# Recognition along the strands of a PqqD family protein

A tyrosine on a beta strand marks the binding site of this PqqD family protein from Chloroflexota. A 69-residue minibinder gathers several side chains around it, pairs a short strand with the target's backbone, and lays helices on either side.

Target sequence: MDKNSILQRAENVTFEIVADEAILIDINTGTYFSLNEVGTEFWEMLDGEQTIEQHATVIAQKYEVDTSMVVDDLLELAEEMAKDKLVILQ

Starting binder sequence: NKMTEKEKREYLRSNMRLNRNYDPEIMEEFEEEVRKVDPDDEDAFEKRKKIAEKIQKKIIAKKLKRKKQ

In silico complex, binder last:
């Protein structure tokens, strides 16, 4: 996975956002996860069309930090999400 | 905005966390309910989704109850 990768949310994951945090459930296994504030923002941006770098640009602008730093952090998060089958690499 | 570059970086890293949660009571309830669903039912996916949504409400309620303590 790299900055040009495109992700979409897995169909078998349902979610609800409470107090800016997402609660995710795999409907096949019942395993559940949580994302805190910025992780939830990333989760909500996933559309199966834009790259991780494009998502990182939006986040970097909001928090006034370098895009390259956000790319690195998002790649780490995206690998964790993929490991738990929460996202699909396009 | 008075946040330093270091403080902004720390905020982002601390708020980009995925937590895998485990609650044996929740998992047991999910497995019990899913066991009742016929896997060959054309509506099996939707039935499992409704079970997960019910479980999600319990997770949220437990989270809110713990904050009251």
């Amino acid at each position: 996975m790299d900055k040009n990768s495109i992700l979409q949310r897995a169909e078998n994951v349902t979610f609800e956002i409470v107090a800016d945090e997402a609660i995710l459930i795999d409907i096949n296994t019942g395993t559940y996860f949580s994302l805190n504030e910025v992780g939830t923002e990333f989760w909500e941006m996933l559309d199966g069309e834009q790259t991780i770098e494009q998502h990182a640009t939006v986040i970097a602008q909001k928090y006034e930090v370098d895009t390259s730093m956000v790319v690195d952090d998002l790649l780490e998060l995206a690998e964790e999400m993929a490991k738990d089958k929460l996202v699909i690499l396009q | 905005n008075k946040m330093t570059e270091k403080e902004k970086r720390e905020y982002l890293r601390s708020n980009m966390r995925l937590n895998r949660n485990y609650d044996p009571e929740i998992m047991e309830e999910f497995e019990e309910e899913v066991r009742k669903v016929d896997p060959d039912d054309e509506d099996a996916f939707e039935k499992r989704k409704k079970i997960a949504e019910k479980i999600q409400k319990k997770i949220i309620a437990k989270k809110l109850k713990r904050k009251k303590q």

All structures and binding outcomes here are predictions, untested by experiment. Each mutant is compared with the template, the best design so far, and its substitutions are kept only if it becomes the new template. Substituted residues always belong to the binder, and the partners they touch belong to the target.

## Tyr32 and the paired strands

The first mutant changes Ile59, which lies against the target's Ile25 and Tyr32, to Ala. It is a poorer predicted binder. Alanine still touches Tyr32 but no longer reaches Ile25, probably leaving this hydrophobic patch less well covered. Elsewhere, binder Met16 loses a backbone hydrogen bond to Asn36.

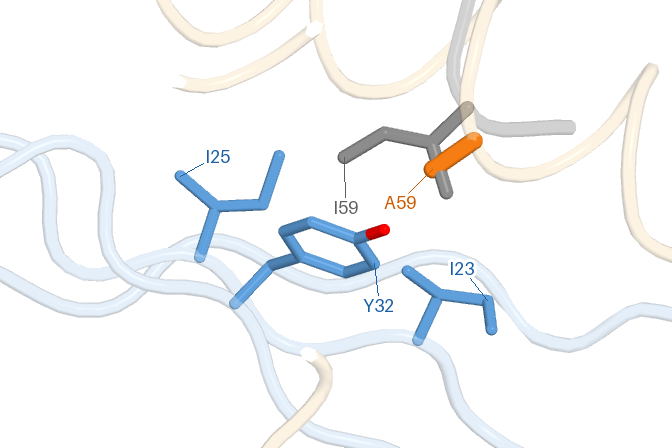
Ile59 to Ala near Ile23, Ile25 and Tyr32, with the old side chain gray, the new one orange and target residues blue. Here and below, any dashes link polar atoms that lie close in one sampled model; only those that persist from model to model count as bonds in the text.

Next, Arg17 to Lys is paired with Leu18 to Met. Arg17 bonds to Asn36 through its backbone, while Leu18 occupies a pocket formed by Phe33, Leu35, Glu80, Met81 and Leu86. The pair is predicted to be tolerated. These contacts all persist, as might be expected when charge and hydrophobicity are conserved.

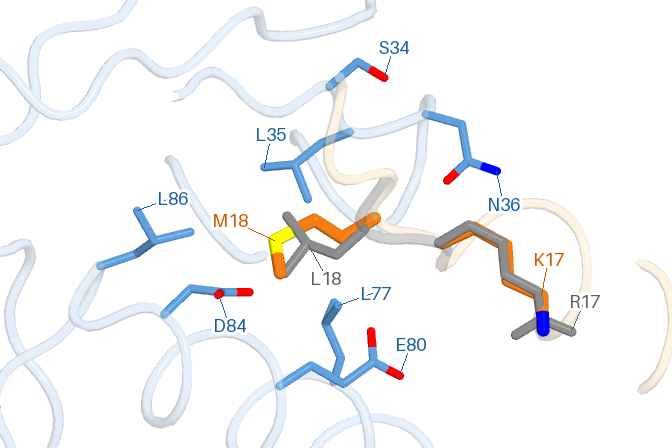
Arg17 to Lys and Leu18 to Met, with target Leu35, Asn36 and Leu86.

Along the binder's strand, Asn19 goes to His and Arg20 to Lys. The former pairs with the backbone of Ser34, and the latter rests on Thr31 and Phe33. The mutant comes out level in the prediction. Histidine preserves the pairing, and lysine keeps both neighbours while adding a salt bridge to Asp84 that brings no evident benefit.

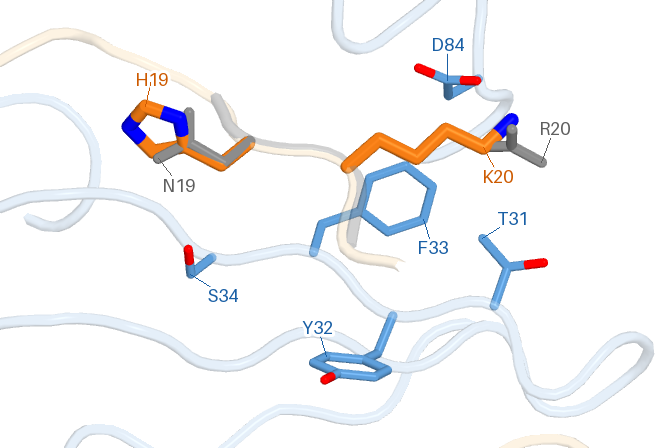
Asn19 to His and Arg20 to Lys, with target Phe33, Ser34 and Asp84.

## The flanking helices

Lys63, in the binder's third helix, forms a salt bridge with Glu21. Changing it to Tyr leaves predicted binding about the same. The tyrosine hydrogen-bonds to Glu21 and leans on Val18, which may offset the lost charge pair.

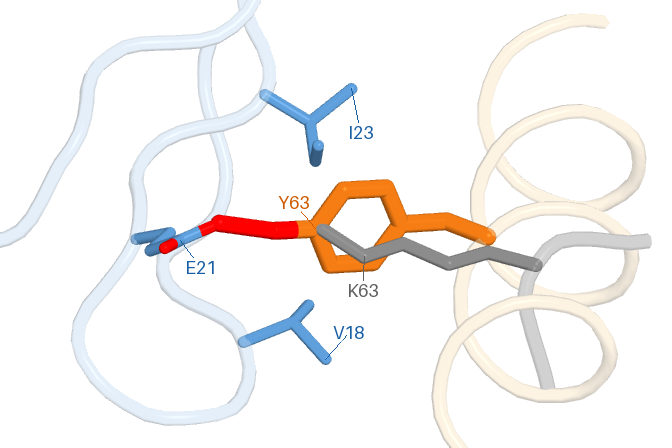
Lys63 to Tyr, with target Val18, Glu21 and Ile23.

Lys8 to Arg is then combined with Asn19 to His, opposite Ser34. Lys8, in the first helix, touches Val65 and forms a salt bridge with Glu64. This mutant is a better predicted binder and becomes the template. Arg8 trades the salt bridge for hydrogen bonds to the backbone of target Tyr63 and Glu64. His19 changes no contacts, so arginine's several donors are the likelier cause, although neither substitution is tested alone.

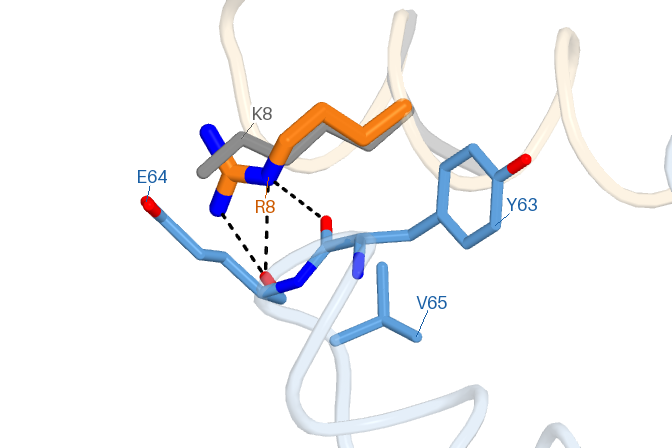
Lys8 to Arg, with target Tyr63, Glu64 and Val65.

Arg9, which touches Met69, now goes to Asn, and Ile59, against Ile25 and Tyr32, goes to Phe. The result falls far behind in the prediction. Asn9 adds contact with Val65, while Phe59 exchanges Ile25 for Ile23. The ring may fit this patch badly, but the loss of arginine could also contribute.

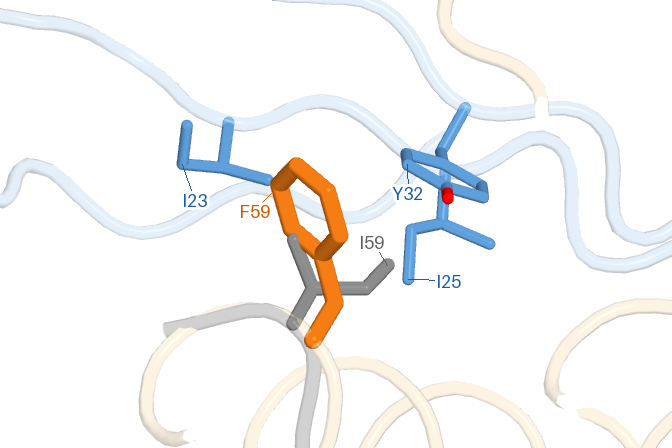
Ile59 to Phe, with target Ile23, Ile25 and Tyr32.

## The Phe33 pocket and the Ile27 loop

Ser14 to Thr accompanies Leu18 to Glu. Ser14 makes a backbone hydrogen bond to Asn36, and Leu18 fills the pocket beside Phe33. The combination is predicted to be damaging. Thr14 only grazes Asn36. Glu18 bonds to the backbone of Met81 but lies close to Glu80 and Asp84, suggesting a penalty for placing an acid in a greasy pocket with an acidic rim.

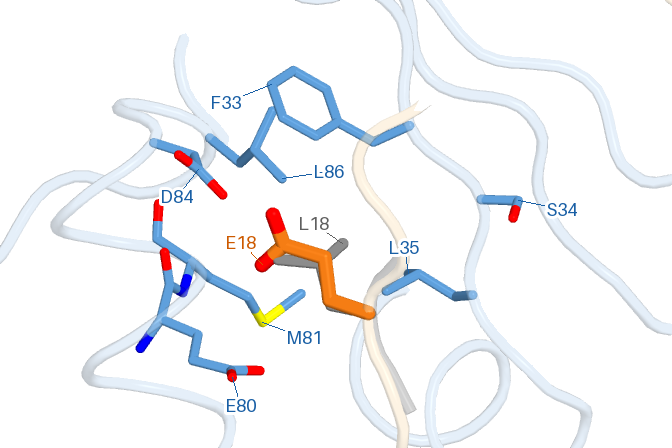
Leu18 to Glu, with target Phe33, Glu80, Met81 and Asp84.

In the third helix, Ala52 goes to Leu and Ile60 to Lys. Ala52 sits against Ile27, and Ile60 against Glu16 and Val18. This is a much poorer predicted binder. Leu52 reaches Thr14, and Lys60 loses Glu16. Binder Lys49 also leaves Ile27, and binder Gln56 gives up Phe15 and its hydrogen bond to Ile23. Extra bulk at position 52 may displace the helix, though the two substitutions cannot be separated.

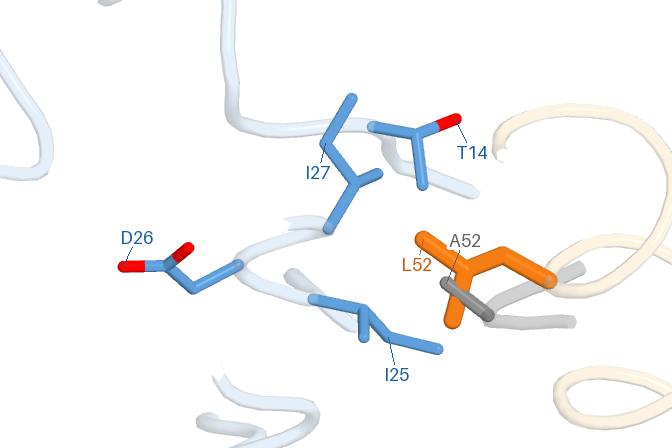
Ala52 to Leu, with target Thr14, Ile25 and Ile27.

Met27 to Gln alters a second-helix residue that only brushes Thr29 and Gly30. The mutant comes out ahead in the prediction and is the new template. Glutamine hydrogen-bonds to the backbone of Thr29, so a polar group seems to suit this loop better than a loosely placed hydrophobic one.

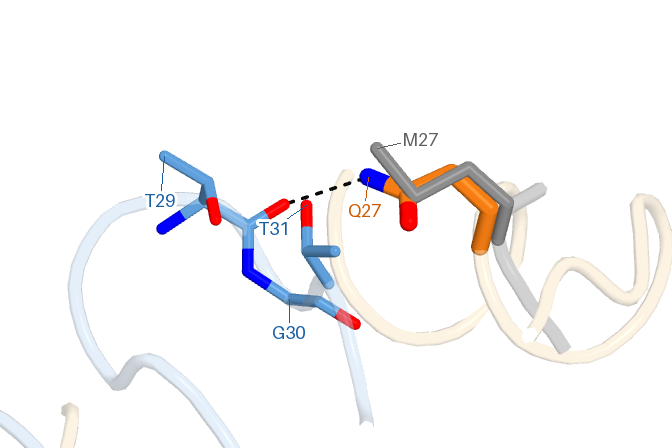
Met27 to Gln, with target Thr29, Gly30 and Thr31.

## Around Asn36 and across the sheet

One mutant combines Met16 to Tyr, Arg17 to Met and Asn21 to Phe. Met16 lies among Val38, Asp73, Leu74 and Leu77, both it and Arg17 bond to Asn36, and Asn21 pairs with Tyr32. Together the substitutions are predicted to be severely damaging. Positions 16 and 17 each lose a hydrogen bond to Asn36, while Phe21 spreads onto Phe33 and Ser34. A disturbed loop around Asn36 is a plausible cause.

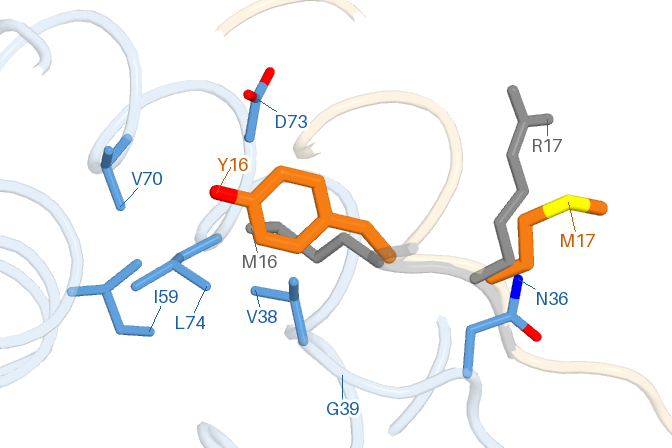
Met16 to Tyr and Arg17 to Met, with target Asn36, Val38 and Leu74.

Lys49, resting on Ile27 from the third helix, is changed to Phe. The prediction hardly moves. The ring touches Thr14 instead, apparently an even exchange.

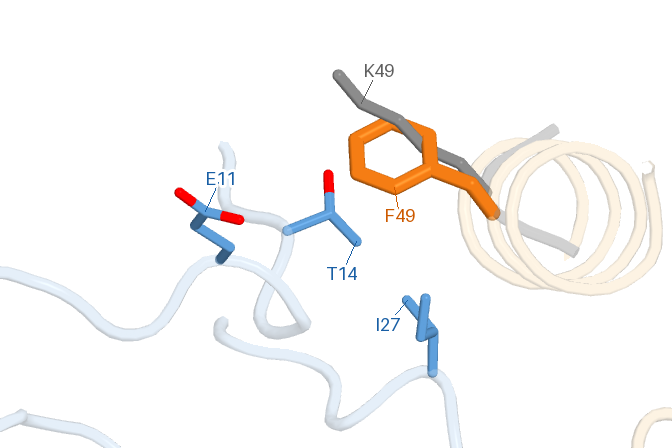
Lys49 to Phe, with target Glu11, Thr14 and Ile27.

Arg17 to Tyr and Arg20 to Ile come next. In this template, Arg17 bonds to and lies against Asn36, while Arg20 touches Thr31 and Phe33 and forms a salt bridge with Asp84. The mutant comes out behind in the prediction. Tyr17 loses its backbone pairing with Asn36, though one hydrogen bond remains, and Ile20 retains only Phe33. Either loss could matter, as could removing two positive charges near an acidic surface.

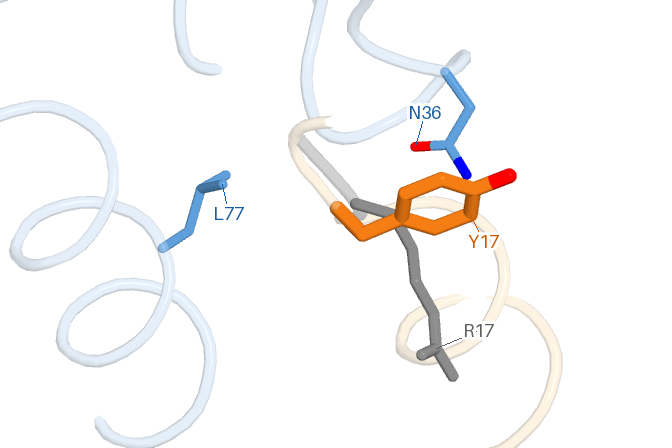
Arg17 to Tyr, with target Asn36 and Leu77.

Met16 to Ala shortens the side chain that contacts Val38, Asp73, Leu74 and Leu77. The substitution is predicted to be tolerated. Of those four, alanine keeps only Val38, but its backbone still bonds to Asn36, which suggests that the main chain matters more here than side-chain reach.

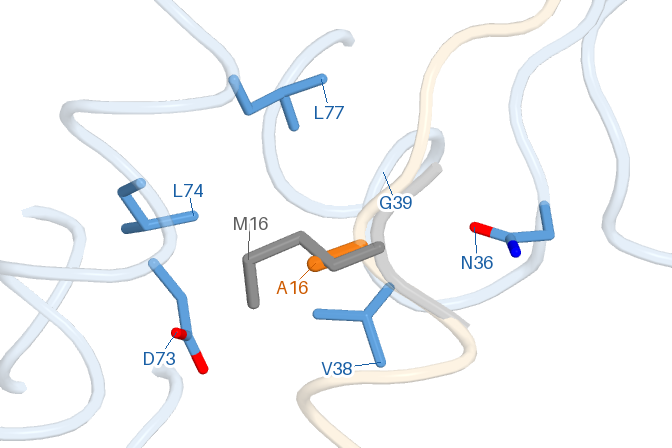
Met16 to Ala, with target Asn36, Val38, Asp73 and Leu74.

Leu18, in the Phe33 pocket, goes to His, while Gln27, bonded to Thr29, goes to Ser. The outcome is a far poorer predicted binder. His18 hydrogen-bonds to Glu80 and Asp84 but loses Met81 and Leu86, and Ser27 makes no lasting contact. The new bonds at the rim apparently cannot repay the combined losses.

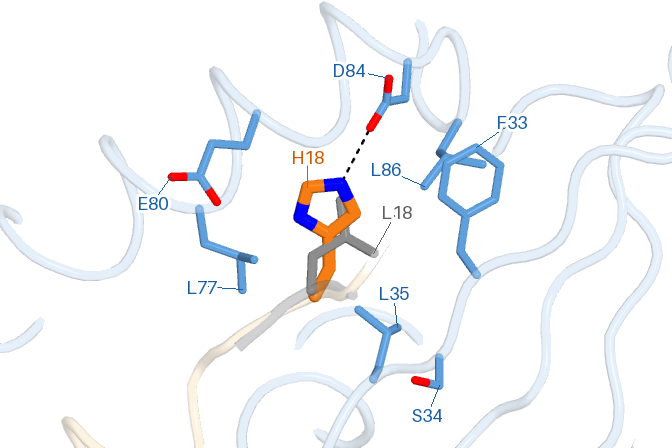
Leu18 to His, with target Phe33, Glu80, Asp84 and Leu86.

Arg17 to Lys and Leu18 to Met return, at Asn36 and the pocket, together with Gln56 to Leu. Gln56 touches Phe15, Glu16 and Ile25 and bonds to the backbone of Ile23. The set is predicted to be advantageous, and all three substitutions enter the template. Lys17 and Met18 preserve the hydrogen bonds and pocket contacts. Leu56 lies against Thr14, Phe15, Ile23 and Ile25, and binder Ala52 and Ile55 take over from Ile59 on Ile25. Because the first two substitutions were neutral on an earlier template, the gain probably comes from leucine's fit to this hydrophobic face.

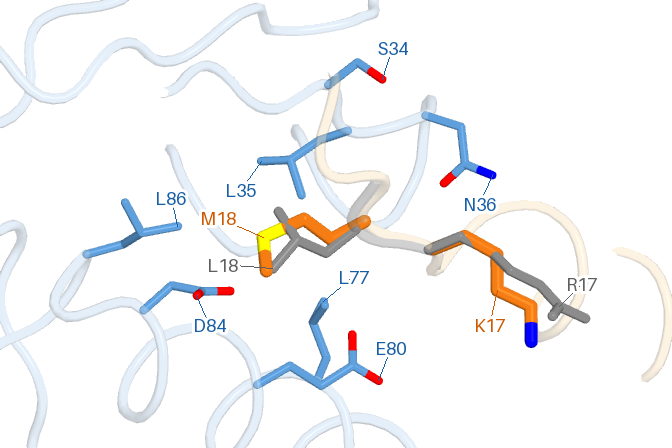
Arg17 to Lys and Leu18 to Met, with target Asn36, Glu80 and Leu86.

Asn21, which pairs with Tyr32 and now also hydrogen-bonds to Ser34, is changed to Leu. Predicted binding is essentially unchanged, and the template stays. Leucine keeps the backbone pairing and gains Phe33, perhaps balancing the loss of the Ser34 bond and of binder Arg20's salt bridge.

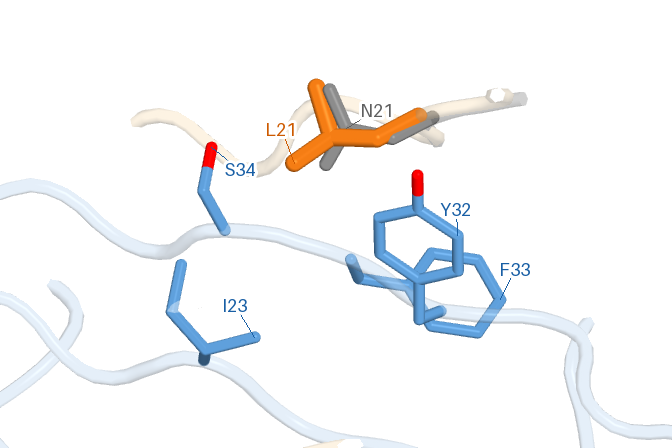
Asn21 to Leu, with target Tyr32, Phe33 and Ser34.

## The whole interface

The best design carries Lys8 to Arg, Arg17 to Lys, Leu18 to Met, Asn19 to His, Met27 to Gln and Gln56 to Leu. It is a far better predicted binder than the starting design, with a confidently modelled interface.

Final binder sequence: NKMTEKERREYLRSNMKMHRNYDPEIQEEFEEEVRKVDPDDEDAFEKRKKIAEKILKKIIAKKLKRKKQ

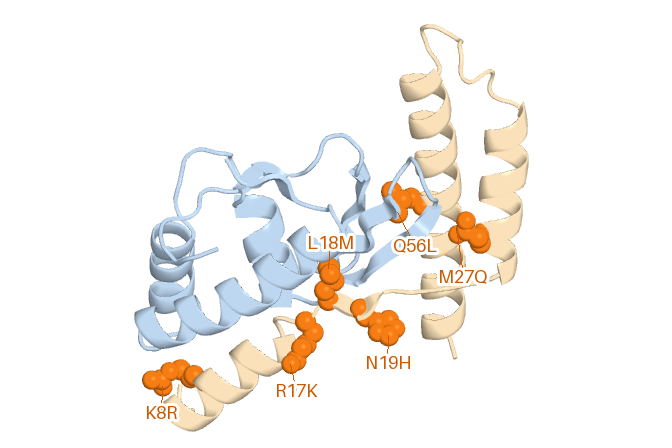
The final complex, with the target pale blue, the binder pale orange and the substituted side chains as orange spheres.

The predictions favor a binder whose residues 15 to 21 maintain backbone hydrogen bonds along the target from Tyr32 to Gly39. Leucine or methionine at binder position 18 suits the Phe33 pocket, and arginine or lysine serves at 17 and 20. On the hydrophobic face around target Ile25, they favor aliphatic side chains, with leucine at 56 and isoleucine at 59. At the edges, arginine at 8 and glutamine at 27 supply hydrogen bonds to the target's backbone. Positions 19, 21, 49 and 63 allow some variety, and 16 can be small.

The predictions argue against trimming position 59 to alanine. With less certainty, since these substitutions come in combinations, they also disfavor acidic or polar residues at 18, aromatic rings at 16, 17 or 59, and added bulk at 52 together with a charge at 60.